# A minibinder on the β-sheet of YcgR

The flagellar brake protein YcgR from Peribacillus presents a surface of β-strands on which aromatic and small side chains lie among charged ones. A 69-residue minibinder covers this surface with strands of its own and a C-terminal loop.

Target sequence: MMQLLLPEAETFVKIQRRQYMRLDVTLDTAIHPEHSEFTPLRALTEDISAGGASIRLLKGTNIQSVSQLYLWMELTLKSGEIHYLRLKSKVIRVTEKKHGNMLLHVQFLEPAKNDVKILMRFIFEKQADLKKKGLYV

Starting binder: EEEKRVLEVIKEVKAEKGRPRKVVVFELDEDMVMVFFRARGRPRFNFFKKSAIEIFRKNGIEVEVRKPQ

Here is the predicted structure of the unmutated complex.
């Protein structure tokens, strides 16, 4: 009830101008603060794109006091190559899910060009894999 | 206890057949590291204090320390 601003206008502009494909995927991710504002924690993604991610948070997780954080992911490409990404991220919003669980929505801040390429490659490969398994939506 | 958490990771890393006994470590700040490893056929990670690096090494685990980009 504290969210008085409708995100649709800002979200709509972002989607229209700099839309990266979003993939619904569950990945292990690490969240750590820029300045020790909270204890680093493990979480799972809800979705990712080359420009941002949504992260599942447990009820009572206390990270809403920060505007920026680091997101870590280990991405394994189809080739077997393993890439470790550290993505400085802006907290866009935290939304409530059922049972008090939350989604942390982040936008990557000026990600390295190589990291963007790896993310796009990973997302493309996972979409192709999901189509083969009949899990594409 | 943190040392027990490190020993559990070491146990899992050693159980991974056909793979190097190795972890990849990123330094987060002066006291904290993030340790990536492979266990049960999947990539995994945990947070540890820097002192964990020596525990990995003492137990025959190669430690590759990397800098973030």
């Amino acid at each position: 009830m504290m969210q008085l601003l409708l995100p649709e206008a800002e979200t709509f502009v972002k989607i229209q101008r700099r839309q990266y494909m979003r993939l619904d995927v569950t990945l292990d991710t690490a969240i750590h603060p820029e300045h020790s504002e909270f204890t680093p924690l493990r979480a799972l993604t809800e979705d990712i794109s080359a420009g941002g991610a949504s992260i599942r948070l447990l009820k009572g997780t206390n990270i809403q006091s920060v505007s920026q954080l680091y997101l870590w992911m280990e991405l394994t490409l189809k080739s077997g190559e393993i890439h470790y990404l550290r993505l400085k991220s802006k907290v866009i919003r935290v939304t409530e899910k059922k049972h008090g669980n939350m989604l942390l929505h982040v936008q990557f801040l000026e990600p390295a060009k190589n990291d963007v390429k790896i993310l796009m490659r990973f997302i493309f490969e996972k979409q192709a894999d999901l189509k083969k398994k009949g899990l594409y939506v | 206890e943190e040392e027990k958490r490190v020993l559990e990771v070491i146990k899992e890393v050693k159980a991974e057949k056909g793979r190097p006994r190795k972890v990849v470590v990123f330094e987060l700040d002066e006291d904290m590291v993030m340790v990536f490893f492979r266990a049960r056929g999947r990539p995994r990670f945990n947070f540890f204090k820097k002192s964990a690096i020596e525990i990995f090494r003492k137990n025959g685990i190669e430690v590759e320390v990397r800098k973030p980009q």

All structures and outcomes here come from computation, and none from measurement. Each variant is made from, and compared with, the best design so far, called the baseline.

## F36K

Phe36, on the binder's second strand, rests against target Trp72, Glu74 and Tyr84. With lysine in its place, predicted affinity falls far below that of the baseline.

No reliable bound arrangement emerges. Lysine could in principle pair with target Glu74, but a flexible, charged chain probably cannot replace a ring between two aromatic neighbours. Phe36 stays.

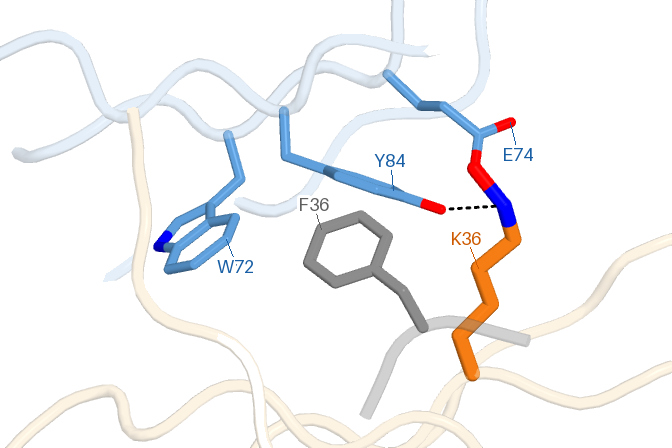
F36K beside target Trp72, Glu74 and Tyr84, with the old side chain gray, the new one orange and target residues blue. Only one of the repeated predictions is pictured each time, with dashes for its possible hydrogen bonds; a bond that most other predictions lack is treated as absent in the text.

## F45L

Phe45, on the binder's third strand, lies across target Asp28, Thr29, Ala30 and Arg42. Given leucine here, the binder is predicted to bind much more readily.

Leu45 keeps the first three contacts and exchanges target Arg42 for Trp72. Binder Arg38 gains a salt bridge to target Glu74 and a hydrogen bond to Thr76, while binder Arg44 pairs with target Asp28. Binder Asn46, Phe47 and Pro68 lose their links to target Arg42, Ala30 and Trp72, respectively. The smaller hydrophobic side chain may let the sheets settle into a better fit. F45L enters the baseline.

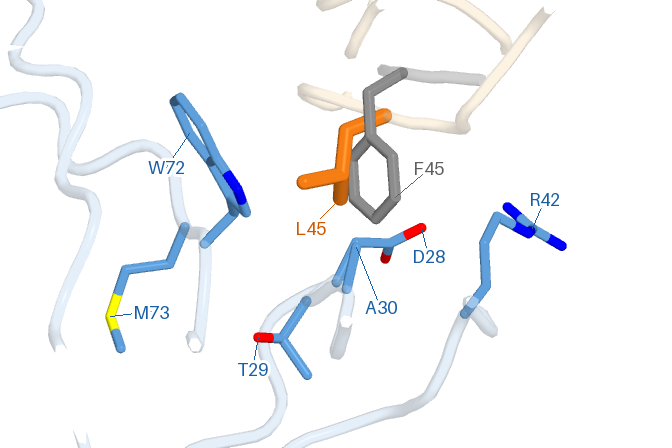
F45L with target Asp28, Thr29, Ala30, Arg42, Trp72 and Met73.

## E27P and Q69M

Binder Glu27, on the first strand, has no lasting contact with the target, and the terminal Gln69 only grazes target Arg86. Against the target, the form with both mutations is predicted to perform better than the baseline.

Pro27 also stays clear of the target, but Met69 lies against target Trp72, Tyr84, Leu85 and Arg86, with a backbone hydrogen bond to Arg86. Binder Leu45 trades target Trp72 for Arg42, binder Phe47 regains Ala30, and binder Arg44 loses its salt bridge. Methionine plausibly fastens the tail, although its effect cannot be separated from the proline's. Both mutations are carried forward.

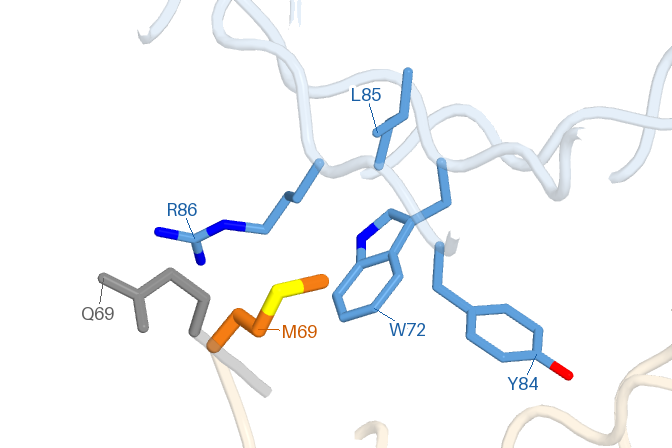
Q69M with target Trp72, Tyr84, Leu85 and Arg86, the old binder laid onto the new pose.

## V65E

Val65, on the binder's fourth strand, has no regular partner on the target. The computed interface for V65E is better than that of the baseline.

Glu65 finds no partner either, and the only new contact is between binder Arg44 and target Asp28. The contacts do not readily explain the gain. V65E joins the baseline.

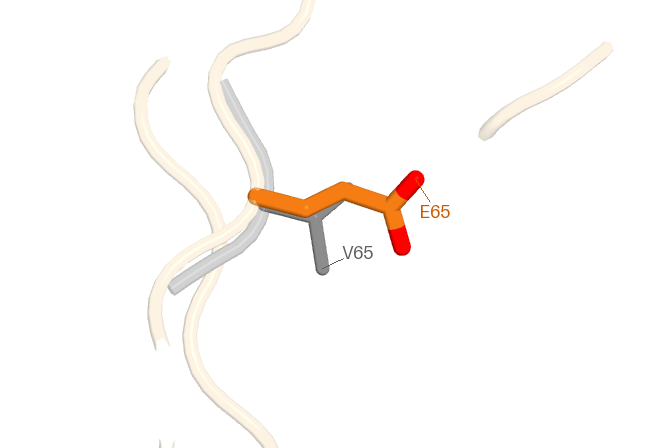
V65E, with no target residue near enough to be drawn.

## R38G and L45D

Binder Arg38 bonds to target Glu74 and Thr76. Binder Leu45 covers target Asp28, Thr29, Ala30 and Arg42, and in this baseline makes a backbone hydrogen bond to Asp28. With both mutations on the binder, predicted affinity drops sharply.

The binder can no longer be placed with confidence. Glycine removes a salt-bridging side chain, and aspartate brings a negative charge close to target Asp28. Either could be responsible, and neither is kept.

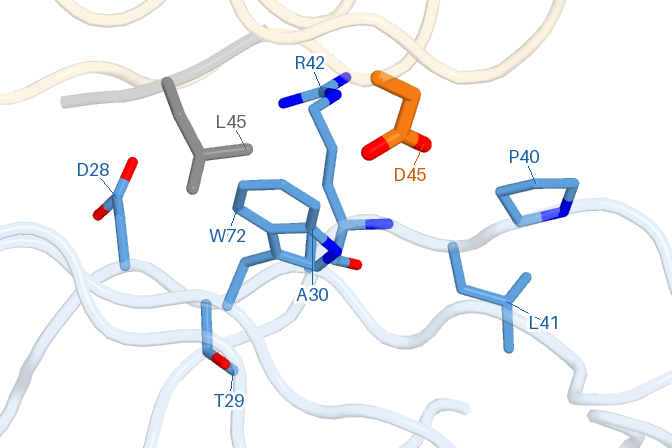
L45D laid onto the earlier design's pose, with target residues including Asp28, Thr29, Ala30 and Arg42.

## F26G

Phe26, on the binder's first strand, meets target Trp72 and Tyr84. With glycine here, the binder is expected to bind far less readily.

Gly26 loses touch with the target. Binder Pro27 now reaches target Trp72, but binder Met69 slips away from Trp72 and Leu85. The ring probably both covers the aromatic patch and supports the tail, and glycine may also loosen the strand. The baseline keeps Phe26.

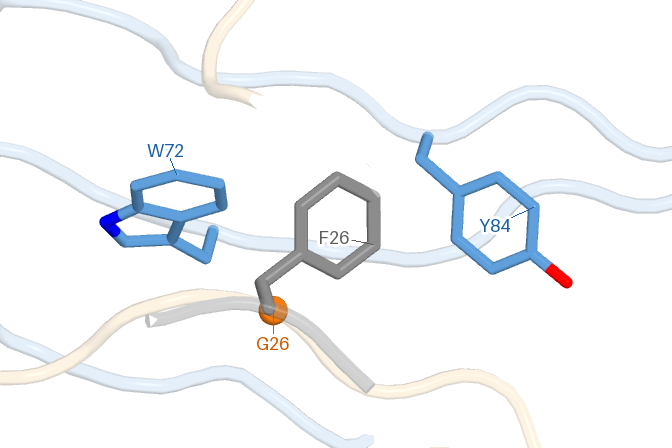
F26G with target Trp72 and Tyr84.

## F36V and R42N

Binder Phe36 now touches target Trp72, Met73, Glu74 and Tyr84, while the binder's own Arg42 forms a salt bridge with target Asp28. In the model, this double mutant performs much worse than the baseline.

No dependable complex results. Valine suits a strand but may be too short to fill the ring's space, and asparagine cannot form a salt bridge. The result agrees with F36K, though it isolates neither mutation. Both are dropped.

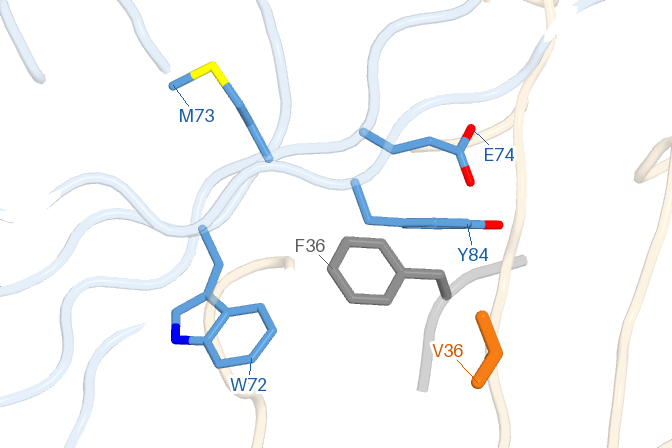
F36V laid onto the earlier design's pose, with target Trp72, Met73, Glu74 and Tyr84.

## R66L

Arg66, in the binder's terminal loop, leans on target Tyr84. The predicted interface for R66L is far worse than that of the baseline.

Leu66 still touches that tyrosine, and binder Pro68 gains target Arg86. However, binder Met69 leaves target Trp72 and Tyr84, and binder Arg44 leaves Asp28. Arginine may help to position the tail, so that preserving the local contact is not enough. Arg66 is retained.

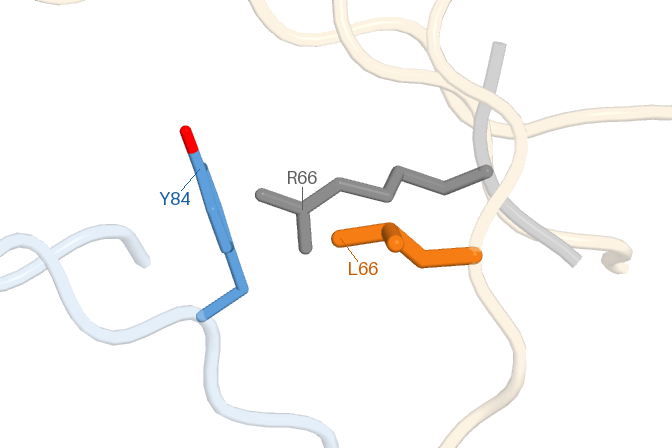
R66L with target Tyr84.

## F47E and R66Y

Phe47, on the binder's third strand, sits among target Ala30, Pro40, Leu41 and Arg42, while binder Arg66 adjoins target Tyr84. With this pair of mutations, modelled affinity decreases greatly.

The binder's position becomes uncertain. Glutamate on a largely nonpolar patch would probably pay heavily for shedding water, but R66L shows that position 66 is sensitive too, so the loss cannot be apportioned. The baseline is unchanged.

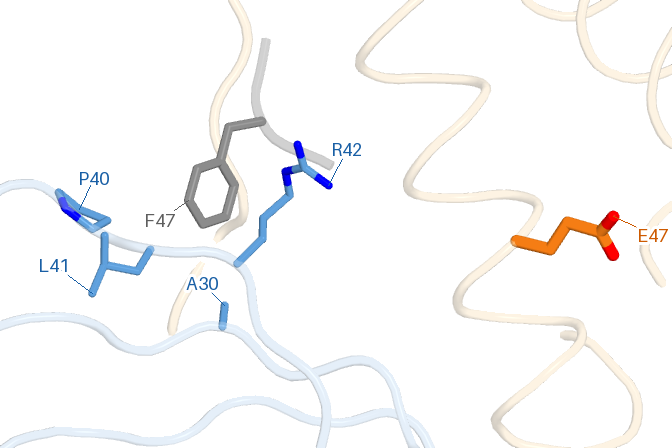
F47E laid onto the earlier design's pose, with target Ala30, Pro40, Leu41 and Arg42.

## N46Q

Asn46, on the binder's third strand, touches target Arg42 and forms a hydrogen bond with it. Carrying glutamine instead, the binder is predicted to bind about as before.

Gln46 preserves both interactions, so the site appears to have room for the same amide on a longer chain. Asn46 remains in the baseline.

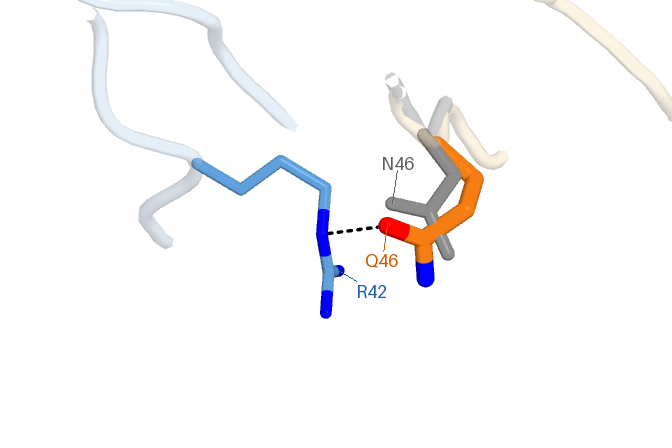
N46Q with target Arg42.

## L45E

Binder Leu45, lying over target Asp28, Thr29, Ala30 and Arg42, now changes alone. Against the target, the L45E form is expected to perform far worse than the baseline.

No trustworthy bound structure is obtained. The likely cause is a carboxylate partly buried beside the target's acidic Asp28, which suggests that aspartate also contributed to the loss with R38G and L45D. Leucine stays.

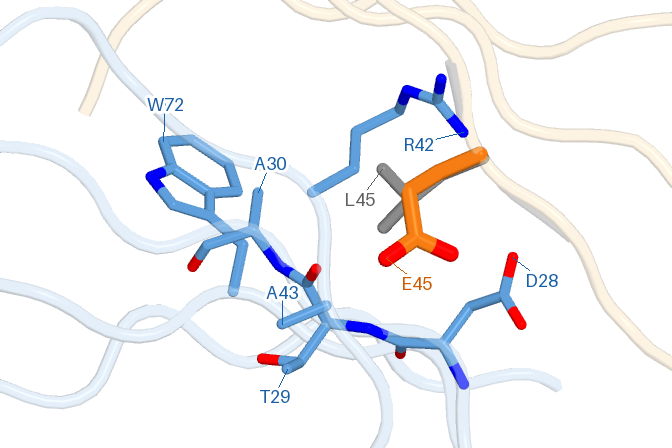
L45E laid onto the earlier design's pose, with target residues including Asp28, Thr29, Ala30 and Arg42.

## N46S

Serine replaces binder Asn46, the hydrogen-bond partner of target Arg42. The computed interface for N46S is roughly equal to that of the baseline.

Ser46 loses the hydrogen bond and only brushes the arginine. Together with N46Q, this suggests that the bond adds little, perhaps because water can take its place. The mutation is not adopted.

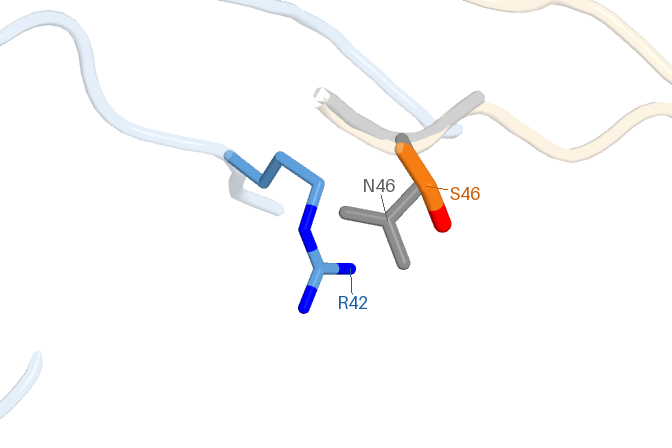
N46S with target Arg42.

## M34R

Met34, on the binder's second strand, rests on target Trp72. With M34R on the binder, predicted affinity decreases relative to the baseline.

Arg34 still meets the tryptophan and adds both packing and a hydrogen bond with target His32, while binder Met69 loses its backbone bond to target Arg86. That loss, or the cost of partly burying a charge, may outweigh the new contacts. Met34 is kept.

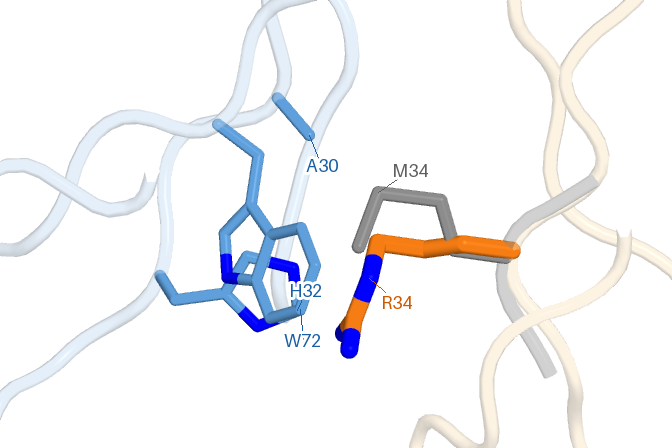
M34R with target Ala30, His32 and Trp72.

## L45E and F47K

Binder Leu45 and Phe47 together cover target Asp28 to Ala30 and Pro40 to Arg42. With glutamate and lysine in their places, the binder is predicted to bind much less readily.

No convincing complex forms in the model. L45E alone produces a large loss, so the effect of lysine is unknown, except that it offers no rescue. Neither mutation is carried forward.

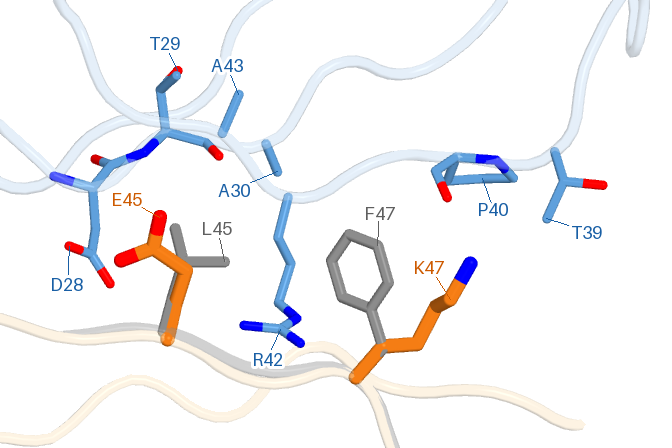
L45E and F47K laid onto the earlier design's pose, with target residues including Asp28, Ala30, Pro40 and Arg42.

## R44A

Arg44, on the binder's third strand, touches target Asp28 without a salt bridge in this baseline. The R44A form performs far worse in the prediction.

Its placement on the target is unresolved. The modest contact hardly explains so large an effect, although arginine's positive charge may help to offset the nearby acid. Arg44 stays.

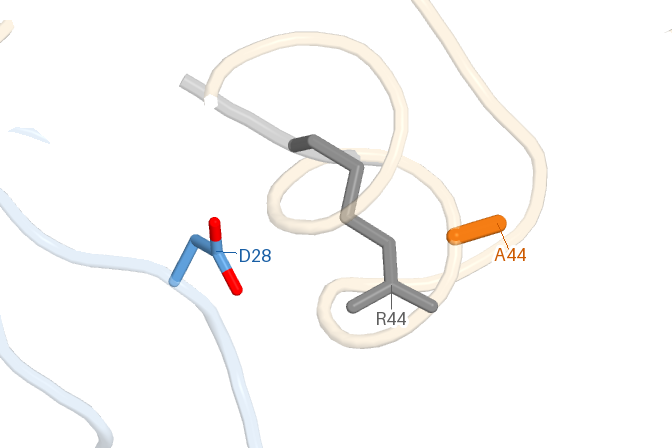
R44A laid onto the earlier design's pose, with target Asp28.

## L45F

Phenylalanine returns in place of binder Leu45, which contacts target Asp28, Thr29, Ala30 and Arg42. The modelled interface for L45F is much worse than that of the baseline.

The ring touches the same residues, but the backbone hydrogen bond to target Asp28 is absent. Its bulk may hold the strands apart, consistent with the gain from F45L. Leucine is retained.

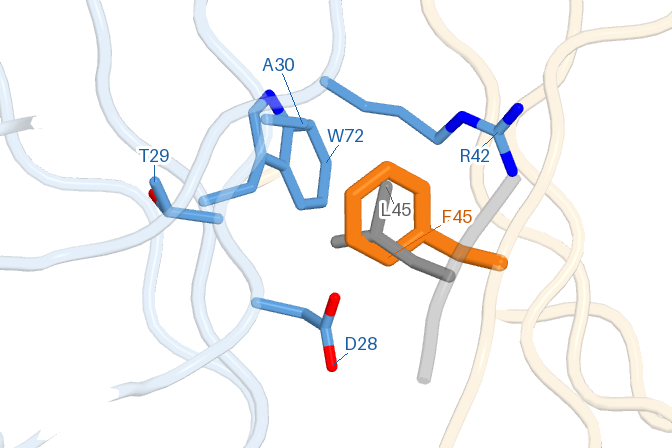
L45F with target Asp28, Thr29, Ala30, Arg42 and Trp72.

## The resulting design and the target's preferences

The best design carries E27P, F45L, V65E and Q69M. Its interface is predicted with confidence and ranks far above that of the starting binder.

Final binder: EEEKRVLEVIKEVKAEKGRPRKVVVFPLDEDMVMVFFRARGRPRLNFFKKSAIEIFRKNGIEVEERKPM

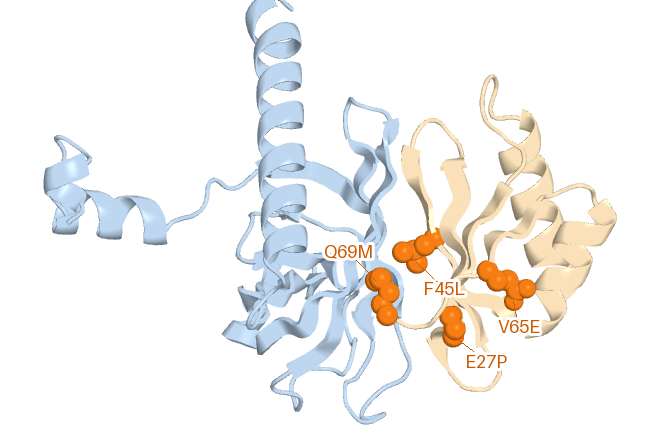
The final complex, with the target pale blue, the binder pale orange and side chains that differ from the start as orange spheres.

The predictions favor hydrophobic cover for target Trp72 and Tyr84, supplied by binder Phe26, Phe36 and Met34. In the tail they favor Arg66 over leucine, and Met69, although it was tested only together with Pro27. Over target Asp28 to Ala30, binder position 45 does best with leucine, which is nonpolar and moderate in size. Binder Phe47 extends this cover to target Pro40, though it was never changed alone.

Around these patches, the favored design meets target acids with arginines: binder Arg38 at Glu74, and binder Arg42 and Arg44 at Asp28, of which only Arg44 was tested singly. Binder position 46 tolerates other neutral polar residues, and Glu65 helps without direct contact. The predictions argue against stripping away the aromatic rings or Arg44, against a bulky ring at position 45, and against charge in the packed core, whether arginine at 34, lysine at 36 or an acid at 45.